Recognition of an anti-sigma factor antagonist by an antibody Fv

The target is an anti-sigma factor antagonist from Eubacteriales, or possibly one domain of it. Its binding site combines hydrophobic and polar loop residues with neighbouring helices and strands.

Target sequence: MRYCHVRNRCLVIRLPGEIDHCQAEAIREECEIMFMKAIIQDVIFDFTAVNFMDSSGIGLILGRLRQVSPIGGNVYLFGGSPSMRKMWEMSGILGKVTVLDTVEEMKEVYE

Starting Fv: VH: QVQLQQSGAELVRPGTSVKVSCKASGYTITLQLSEWIKQRPGQGLEWIGVINIGTGVANYNEKFRVKATLTADKSSSTAYMQLSSLTSDDSAVYFCARFQQYYWGQGTLVTVSA VL: DIVMTQAAPSVPVTPGESVSISCRSSKSLLRFNGNYKLFWFLQRPGQSPQVLIYRASNLASGVPDRFSGSGSGTAFTLRISRVEAEDVGVYYCMQNGQETSTFGSGTRLEIK

A model of the two together, with the target as the first chain:
């Protein structure tokens, strides 16, 4: 998989530099494949490489929330520029997800 | 009030297979992780595996990877466990559970007797 | 797989006294923000197990507050204050933080 891998029931999604409608659809398709291949309870979105994201990127996050919240799972956002964090805030998703600031915090989710 | 109702006790011969069911009732959710647990008489709890009822995806304790097959019927919220090539070591009570919702089924006694 | 160890196979107790049951994991169960994927179950004689504690320290709905869970990293404790006759049974810890789940061997609570 180009974007997605699973470790210890955690789906880690390494986001590309730009997330528009086309990229979001490609990532969503990989997520659906991974959910059909593995038991996934938690999801991490790795924003380390992200320079730009439109509203379709928020849709990716909300879609994963719908998949894991019913089974007691969580969605995490790792990294992210100040502008990405502002976008998360303005979209209203921060009440529904957990922000991870360090590699150590990310490792505590999946290890 | 949610209940996990398991199928009844089974008395079976060695070398055969058995299928245990676990149905959630009084509950309308769809995507659940159904856990399966073995308990031999007077012994502790042993995790067999888990299935996502919504997707049908399963993961197993390696000890049971060949012995047990987990399946699900999403429309009825029912999980199934099939045990194959039965031996006396498979005689036990088998539980289903939903750990995230804190429910356990009543258990299904499987007795393997020549 | 993570091995869960309950060193004491049984613990005797006098009704009204307090007791602690220990559980250790072969690897740290720490998840983000102290969120441990650790459960405590009680199995009374002839019954299915019931959840007592989730995430190491949170009481399941309907469980009396005389039960409490604590611990960190690899060492966890279930405490029962003012033990009652209905608390008799076998107590299991379980980790659910890996691809597989594993139970401890169980600790039987016996009334003296």
């Amino acid at each position: 998989m180009r974007y997605c891998h699973v470790r210890n029931r955690c789906l880690v999604i390494r986001l590309p530099g730009e997330i528009d409608h086309c990229q979001a659809e490609a990532i969503r398709e990989e997520c659906e494949i991974m959910f059909m291949k593995a038991i996934i309870q938690d999801v991490i979105f790795d924003f380390t490489a992200v320079n730009f994201m439109d509203s379709s990127g928020i849709g990716l996050i909300l879609g994963r929330l719908r998949q894991v919240s019913p089974i007691g799972g969580n969605v995490y956002l790792f990294g992210g520029s100040p502008s990405m964090r502002k976008m998360w805030e303005m979209s209203g998703i921060l009440g529904k997800v957990t922000v991870l600031d360090t590699v150590e915090e990310m490792k505590e989710v999946y290890e | 009030q949610v209940q996990l109702q398991q199928s009844g006790a089974e008395l079976v011969r060695p070398g055969t297979s058995v299928k245990v069911s676990c149905k959630a009732s009084g509950y309308t959710i769809t995507l659940q992780l159904s856990e399966w647990i073995k308990q031999r008489p007077g012994q502790g709890l042993e995790w067999i595996g888990v299935i996502n009822i919504g997707t049908g995806v399963a993961n197993y304790n390696e000890k049971f990877r060949v012995k047990a097959t987990l399946t699900a019927d999403k429309s009825s919220s029912t999980a199934y466990m099939q045990l194959s090539s039965l031996t006396s070591d498979d005689s036990a009570v088998y539980f289903c559970a939903r750990f995230q919702q804190y429910y356990w089924g009543q258990g299904t006694l499987v007795t393997v007797s020549a | 797989d993570i091995v869960m160890t309950q060193a004491a196979p049984s613990v005797p107790v006098t009704p009204g006294e307090s007791v602690s049951i220990s559980c250790r994991s072969s690897k740290s169960l720490l998840r983000f923000n102290g969120n441990y994927k650790l459960f405590w179950f009680l199995q009374r004689p002839g019954q299915s197990p019931q959840v007592l504690i989730y995430r190491a320290s949170n009481l399941a709905s309907g469980v009396p507050d005389r039960f409490s869970g604590s611990g960190s990293g690899t060492a966890f404790t279930l405490r029962i204050s003012r033990v009652e006759a209905e608390d008799v049974g076998v107590y299991y810890c379980m980790q659910n933080g890996q691809e597989t789940s594993t139970f401890g061997s169980g600790t039987r609570l016996e009334i003296k």

Binder residues are marked HC (heavy chain) or LC (light chain), and unmarked residues are the target's. Numbering runs sequentially along each chain. All structures and binding outcomes here are computed predictions, untested by experiment.

At the start, the HC meets the stretch from Met36 to Ile39 and the loop holding Pro70 and Ile71. The LC reaches Arg9, Asp42, the strand residues Thr98 and Leu100, and the C-terminal helix.

1. The first variant changes LC Asn35, which has no lasting contact with the target, to Asp. The binder bearing this substitution is predicted to stick about as well as the starting design, which remains the current lead. The aspartate also finds no steady partner, which probably explains why its charge matters little in this setting.

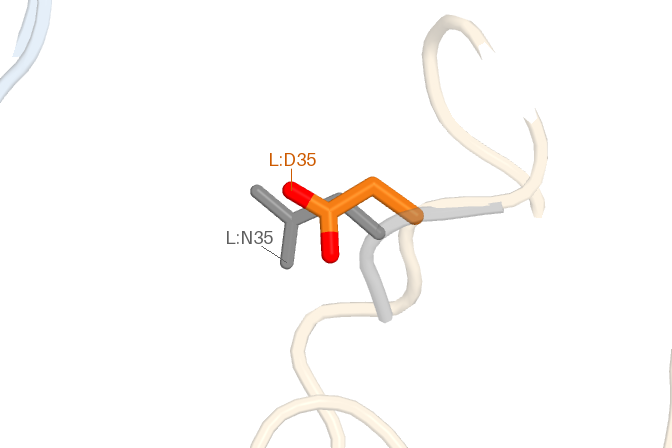
LC Asn35 to Asp, with the old side chain gray and the new one orange; target residues, blue in close-ups, are too distant to appear here. The close-ups each come from a single predicted structure, whose polar contacts are dashed; only those that persist from model to model count as bonds in the text.

2. HC Leu33, which rests against Ile39 and Ile71, becomes Tyr, and HC Phe99, which has no steady partner, becomes Gln. Modelled binding rises, and this variant becomes the current lead. The tyrosine keeps both isoleucine contacts, adds Ile40 and hydrogen-bonds to its backbone, while the glutamine bonds to Gln41. HC Ile29 now reaches Pro70 and HC Leu31 meets Phe35 and Ile71, although HC Val57 leaves Met36. Hydrogen bonds beside a hydrophobic patch plausibly help, but the credit cannot be divided between the substitutions.

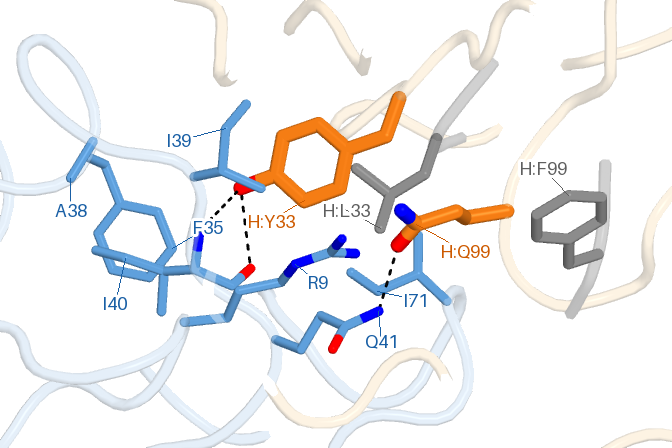
HC Leu33 to Tyr and HC Phe99 to Gln, with Ile39, Ile40, Gln41 and Ile71.

3. HC Tyr33 goes to Gly, HC Gln100 to His, LC Lys37 to Ala and LC Glu99 to Met. The old residues engage, respectively, the isoleucine cluster, Ile71, Asp42 through a salt bridge, and Asn8 and Arg9 through hydrogen bonds. Predicted binding after these changes is greatly reduced, and the current lead stands. The variant cannot be placed reliably on the target. Losing the aromatic ring and the salt bridge is a plausible cause, though neither loss is isolated.

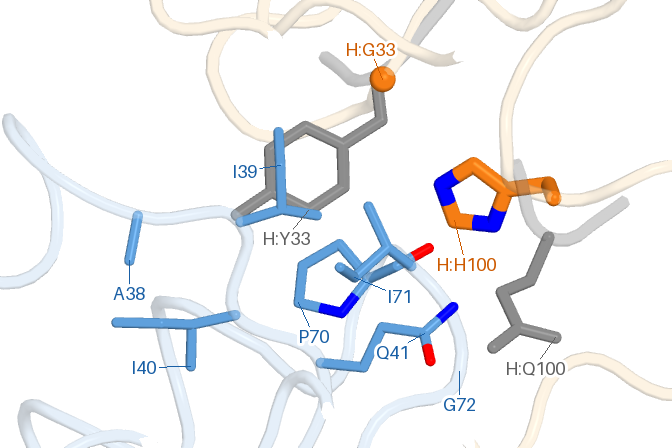
HC Gln100 to His and HC Tyr33 to Gly, overlaid on the earlier pose beside Ile39, Ile40, Pro70 and Ile71.

4. HC Gln100, which lies against Ile71, is changed to Pro. The substitution seems to enhance predicted affinity and is carried forward. Proline touches the same isoleucine, so the contacts do not explain the gain. Its ring may hold the third HC binding loop in a suitable shape.

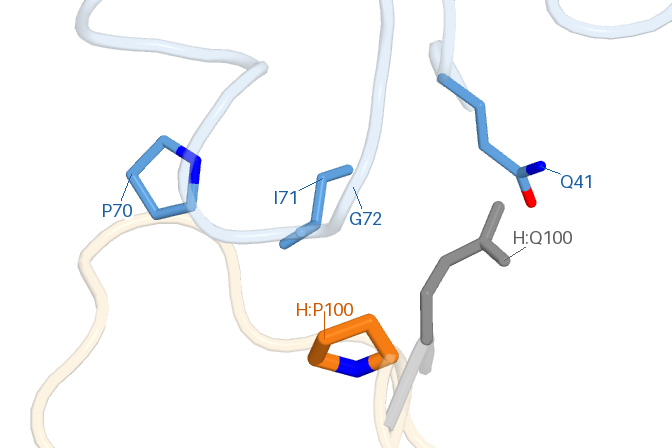
HC Gln100 to Pro, with Gln41, Pro70, Ile71 and Gly72.

5. HC Gln99, the partner of Gln41, becomes Arg, while LC Gln98, which bonds to the Glu111 backbone and through its own backbone to Arg9, becomes Gly. The binder bearing both is expected to stick far worse than the current lead and is set aside. No dependable bound arrangement emerges. Arginine may be too long for its place, or glycine may loosen the LC loop.

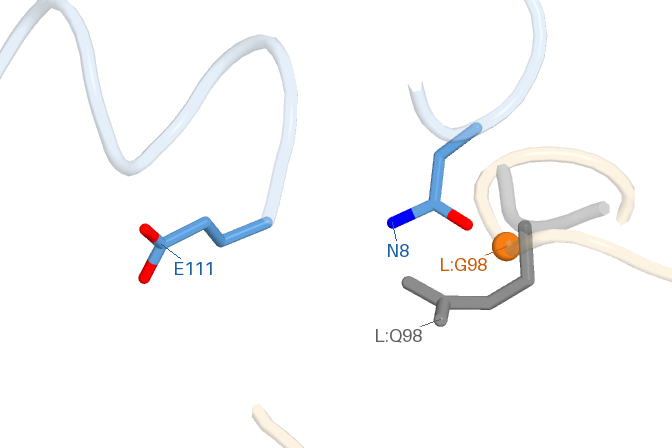
LC Gln98 to Gly, overlaid on the earlier pose beside Asn8 and Glu111.

6. This variant changes HC Tyr33 to Arg, HC Thr55 to Met, LC Lys27 to Glu and LC Arg31 to Tyr. HC Tyr33 covers the isoleucine cluster and Gln41, and HC Thr55 touches Met36. LC Lys27 bonds to the backbone of Glu111, and LC Arg31 to that of Glu108 and Val109. Binding drops sharply in the model, and none of the changes is kept. The new contacts are uncertain, but a charge among the isoleucines is one likely liability.

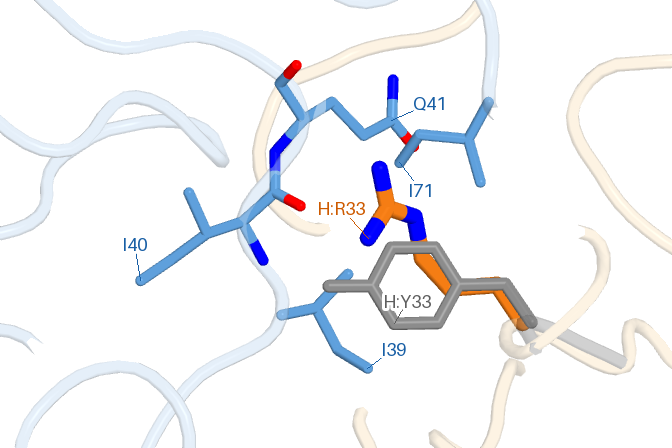
HC Tyr33 to Arg, overlaid on the earlier pose beside Ile39, Ile40, Gln41 and Ile71.

7. LC Glu99, whose backbone bonds to Asn8, is shortened to Asp. Computed binding after the substitution is essentially unchanged, so the current lead keeps Glu. The aspartate bonds to the backbones of Asn8 and Arg9, and its own backbone bonds to Arg9. One polar arrangement appears to replace another of similar worth.

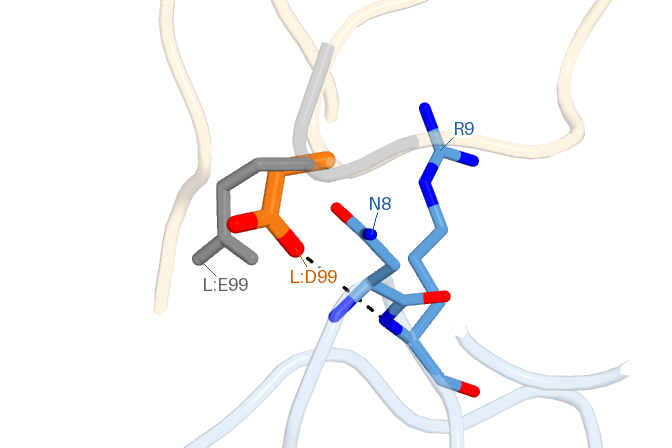
LC Glu99 to Asp, with Asn8 and Arg9.

8. HC Gln99, hydrogen-bonded to Gln41, is changed to Arg on its own. This seems to diminish predicted affinity severely, and Gln stays. The complex has no trustworthy geometry, so this substitution could by itself account for variant 5. A longer, positive side chain may crowd the site or be repelled by nearby Arg9.

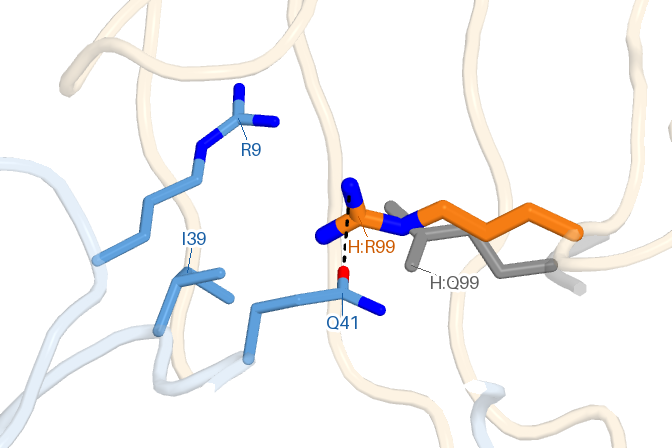
HC Gln99 to Arg, with Arg9, Ile39 and Gln41.

9. LC Lys27 goes to Leu and LC Gln98 to Asn. Both old side chains bond to the Glu111 backbone. The resulting binder is predicted to stick much less well than the current lead and is dropped. The leucine has no stable contact, the asparagine keeps only its backbone bond to Arg9, and LC Glu99 loses its bond to Asn8. Releasing the target's C terminus and Asn8 together may explain the cost.

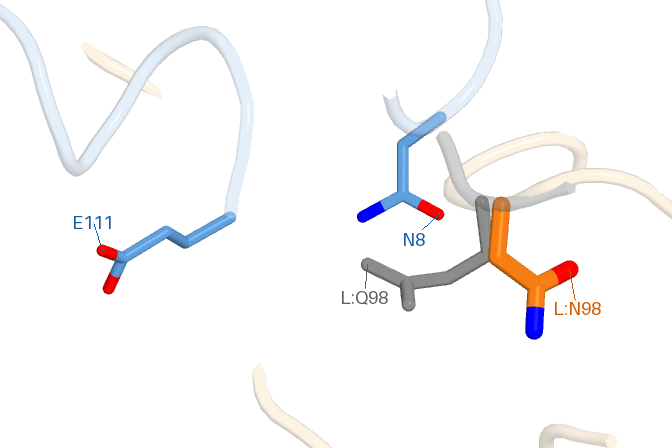
LC Gln98 to Asn, with Asn8 and Glu111.

10. HC Pro100, in contact with Ile71, is changed to Ile. Modelled binding falls steeply, and Pro is retained. The isoleucine touches both Pro70 and Ile71, while LC Lys27 loses its bond to Glu111. Since local packing survives, the result suggests that proline's value lies in its compact shape or backbone restraint.

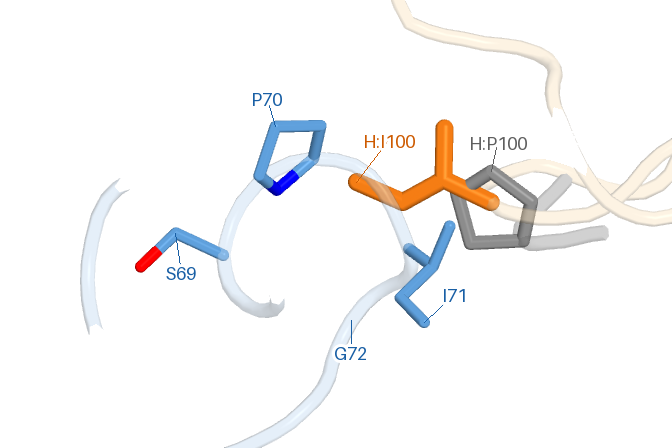
HC Pro100 to Ile, with Ser69, Pro70, Ile71 and Gly72.

11. HC Ile29, which leans on Pro70, becomes Ala, and HC Tyr33, seated among the isoleucines and bonded to the Ile40 backbone, becomes Trp. Predicted binding after this pair is greatly reduced, and the current lead stands. No clear binding mode is found. Tryptophan is bulkier than tyrosine and lacks its hydroxyl, so it may fit poorly, but trimming HC Ile29 could also contribute.

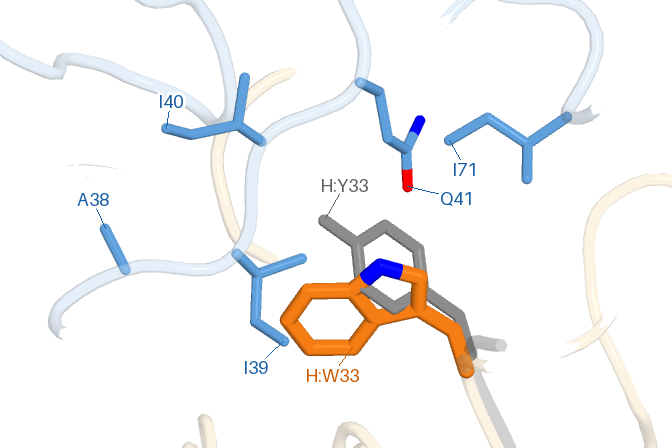
HC Tyr33 to Trp, overlaid on the earlier pose beside Ile39, Ile40, Gln41 and Ile71.

12. HC Asn52, which only grazes Phe35 and Ile39, is changed to Trp. The substitution appears to diminish computed affinity drastically and is not kept. The Fv has no well-defined position on the target. Despite the hydrophobic neighbours, there is probably too little room for an indole ring.

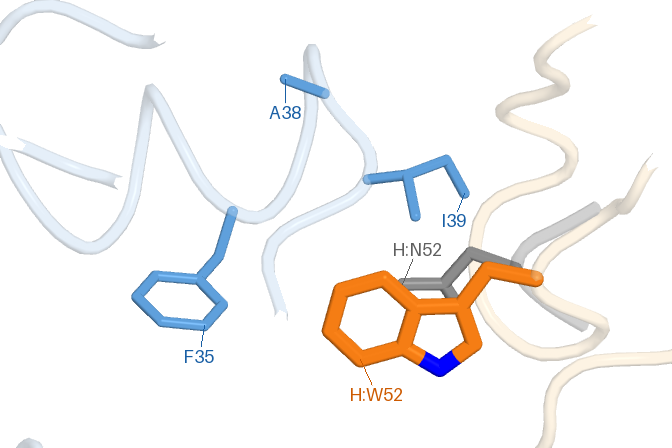
HC Asn52 to Trp, with Phe35, Ala38 and Ile39.

13. HC Tyr33 goes to His and HC Gln99 to Leu, replacing the residues that cover the isoleucines and bond to Ile40 and Gln41. This binder is expected to stick worse than the current lead and is set aside. The histidine reaches only Ile71, and the leucine has no steady partner. HC Pro100 gains Gly72, but HC Leu31 leaves Phe35 and Ile71, and LC Arg31 no longer rests on Val109. The likely cause is the loss of much that variant 2 established.

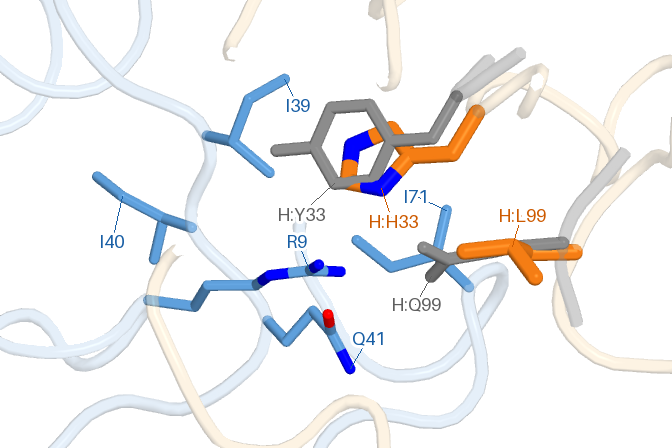
HC Tyr33 to His and HC Gln99 to Leu, with Ile39, Ile40, Gln41 and Ile71.

14. HC Thr55 goes to Ser, LC Asn35 to Asp, LC Leu59 to Arg and LC Glu99 to Asp. Beforehand, the threonine touches Met36, the asparagine brushes Asn74 and Tyr76, the leucine has no lasting contact, and the glutamate's backbone bonds to Asn8. Binding rises in the model, and this variant becomes the current lead. HC Ser55 keeps Met36 and bonds to its backbone. LC Asp35 bonds to Asn74 and Tyr76 despite the like charge of nearby Asp42, LC Asp99 bonds to the Asn8 and Arg9 backbones, and LC Arg59 remains unengaged. HC Asn52 gains a bond to the Phe35 backbone, LC Phe32 reaches Tyr76, LC Arg31 moves from Val109 to the Asn8 backbone, and LC Lys27 releases Glu111. Each aspartate is neutral alone in earlier designs, so the gain may come from the other substitutions or from the combination.

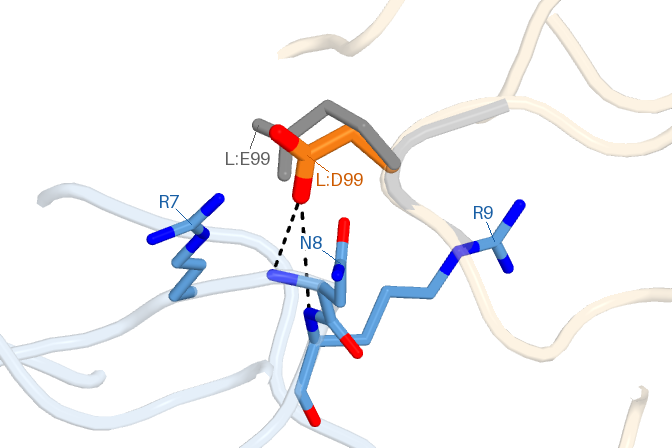
LC Glu99 to Asp, with Arg7, Asn8 and Arg9.

15. LC Arg31, now bonded to the Asn8 backbone and salt-bridged to Asp42, is changed to Leu. Predicted binding afterwards is reduced, and Arg stays. The leucine only skims Asn74 and Tyr76, and LC Phe32 loses Tyr76 and Met106. LC Lys27 regains Glu111, the LC Asp99 backbone bonds to Asn8, and LC Asp35 no longer sits close to Asp42. These adjustments apparently fail to repay the lost salt bridge and packing.

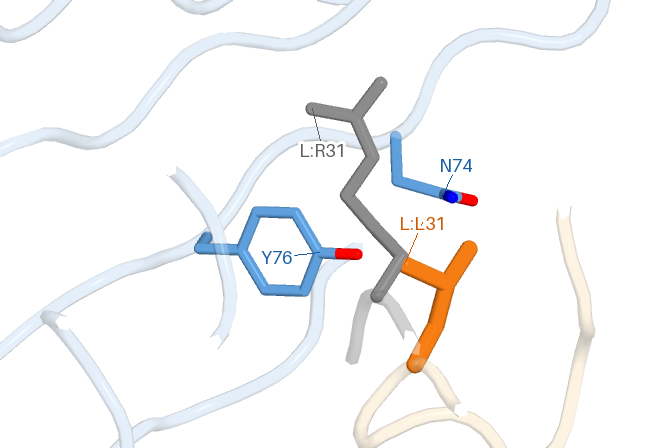
LC Arg31 to Leu beside Asn74 and Tyr76, with the old binder overlaid on the new pose.

16. HC Ile29 goes to Trp, HC Gln99 to Glu, LC Arg31 to Phe and LC Phe32 to Leu. The old residues engage, respectively, Pro70, Gln41, both Asn8 and Asp42, and the surface from Tyr76 and Leu100 to the C-terminal helix. The set seems to leave predicted affinity intact, and the current lead is retained. The tryptophan covers Pro70 and Ile71 and bonds to the Pro70 backbone, while the glutamate loses the Gln41 bond. LC Phe31 lies against Cys10, Asp42 and Tyr76, and LC Leu32 trades Met106 for Ile44. Among other shifts, HC Leu31 gains Gln67 and Val68, and HC Asn59 leaves Ile39. New packing plausibly offsets the lost polar interactions.

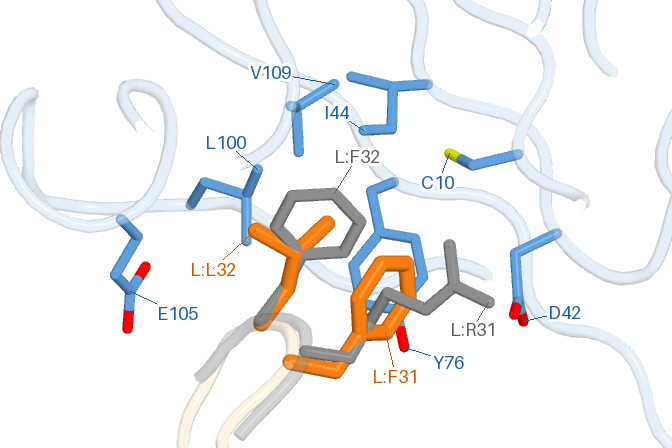
LC Phe32 to Leu and LC Arg31 to Phe, with Cys10, Asp42, Ile44, Tyr76, Leu100 and Val109.

The best design overall is variant 14, which has a confidently modelled interface and is predicted to bind far better than the start. It carries HC Leu33 to Tyr, HC Thr55 to Ser, HC Phe99 to Gln, HC Gln100 to Pro, LC Asn35 to Asp, LC Leu59 to Arg and LC Glu99 to Asp.

Final Fv: VH: QVQLQQSGAELVRPGTSVKVSCKASGYTITLQYSEWIKQRPGQGLEWIGVINIGSGVANYNEKFRVKATLTADKSSSTAYMQLSSLTSDDSAVYFCARQPQYYWGQGTLVTVSA VL: DIVMTQAAPSVPVTPGESVSISCRSSKSLLRFNGDYKLFWFLQRPGQSPQVLIYRASNRASGVPDRFSGSGSGTAFTLRISRVEAEDVGVYYCMQNGQDTSTFGSGTRLEIK

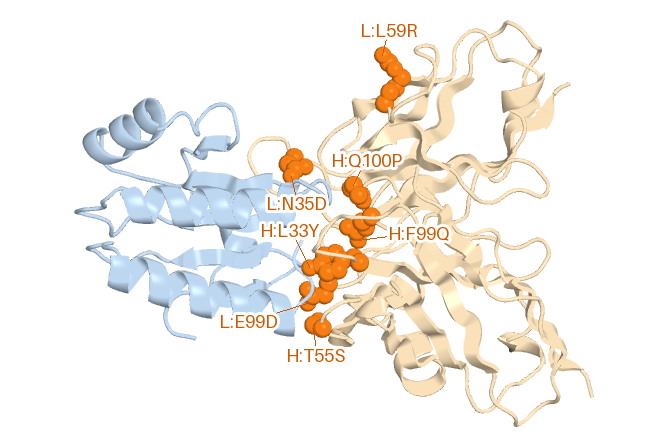
The whole final complex, with the target pale blue, the binder pale orange and side chains that differ from the start as orange spheres.

The predictions favor a binder that covers Ile39, Ile40, Pro70 and Ile71 while hydrogen-bonding to exposed backbone nearby. They favor Tyr at HC 33 for both packing and bonding, together with neutral Gln at HC 99 facing Gln41, and Pro at HC 100 against Ile71. Small polar residues at HC 52 and HC 55 suit the backbone of Phe35 and Met36.

On the LC side, the favored design sets LC Arg31 and LC Lys37 against Asp42, a hydrophobic residue at LC 32 against Tyr76 and Leu100, and hydrogen-bonding residues at LC 35, LC 98 and LC 99. Phe at LC 31 and Glu at HC 99 are tolerated within the one combination that tests them.

The predictions argue directly against Arg at HC 99, Trp at HC 52, Ile at HC 100 and Leu at LC 31. They also disfavor replacing HC Tyr33 or LC Gln98, although those replacements are only tested alongside other substitutions.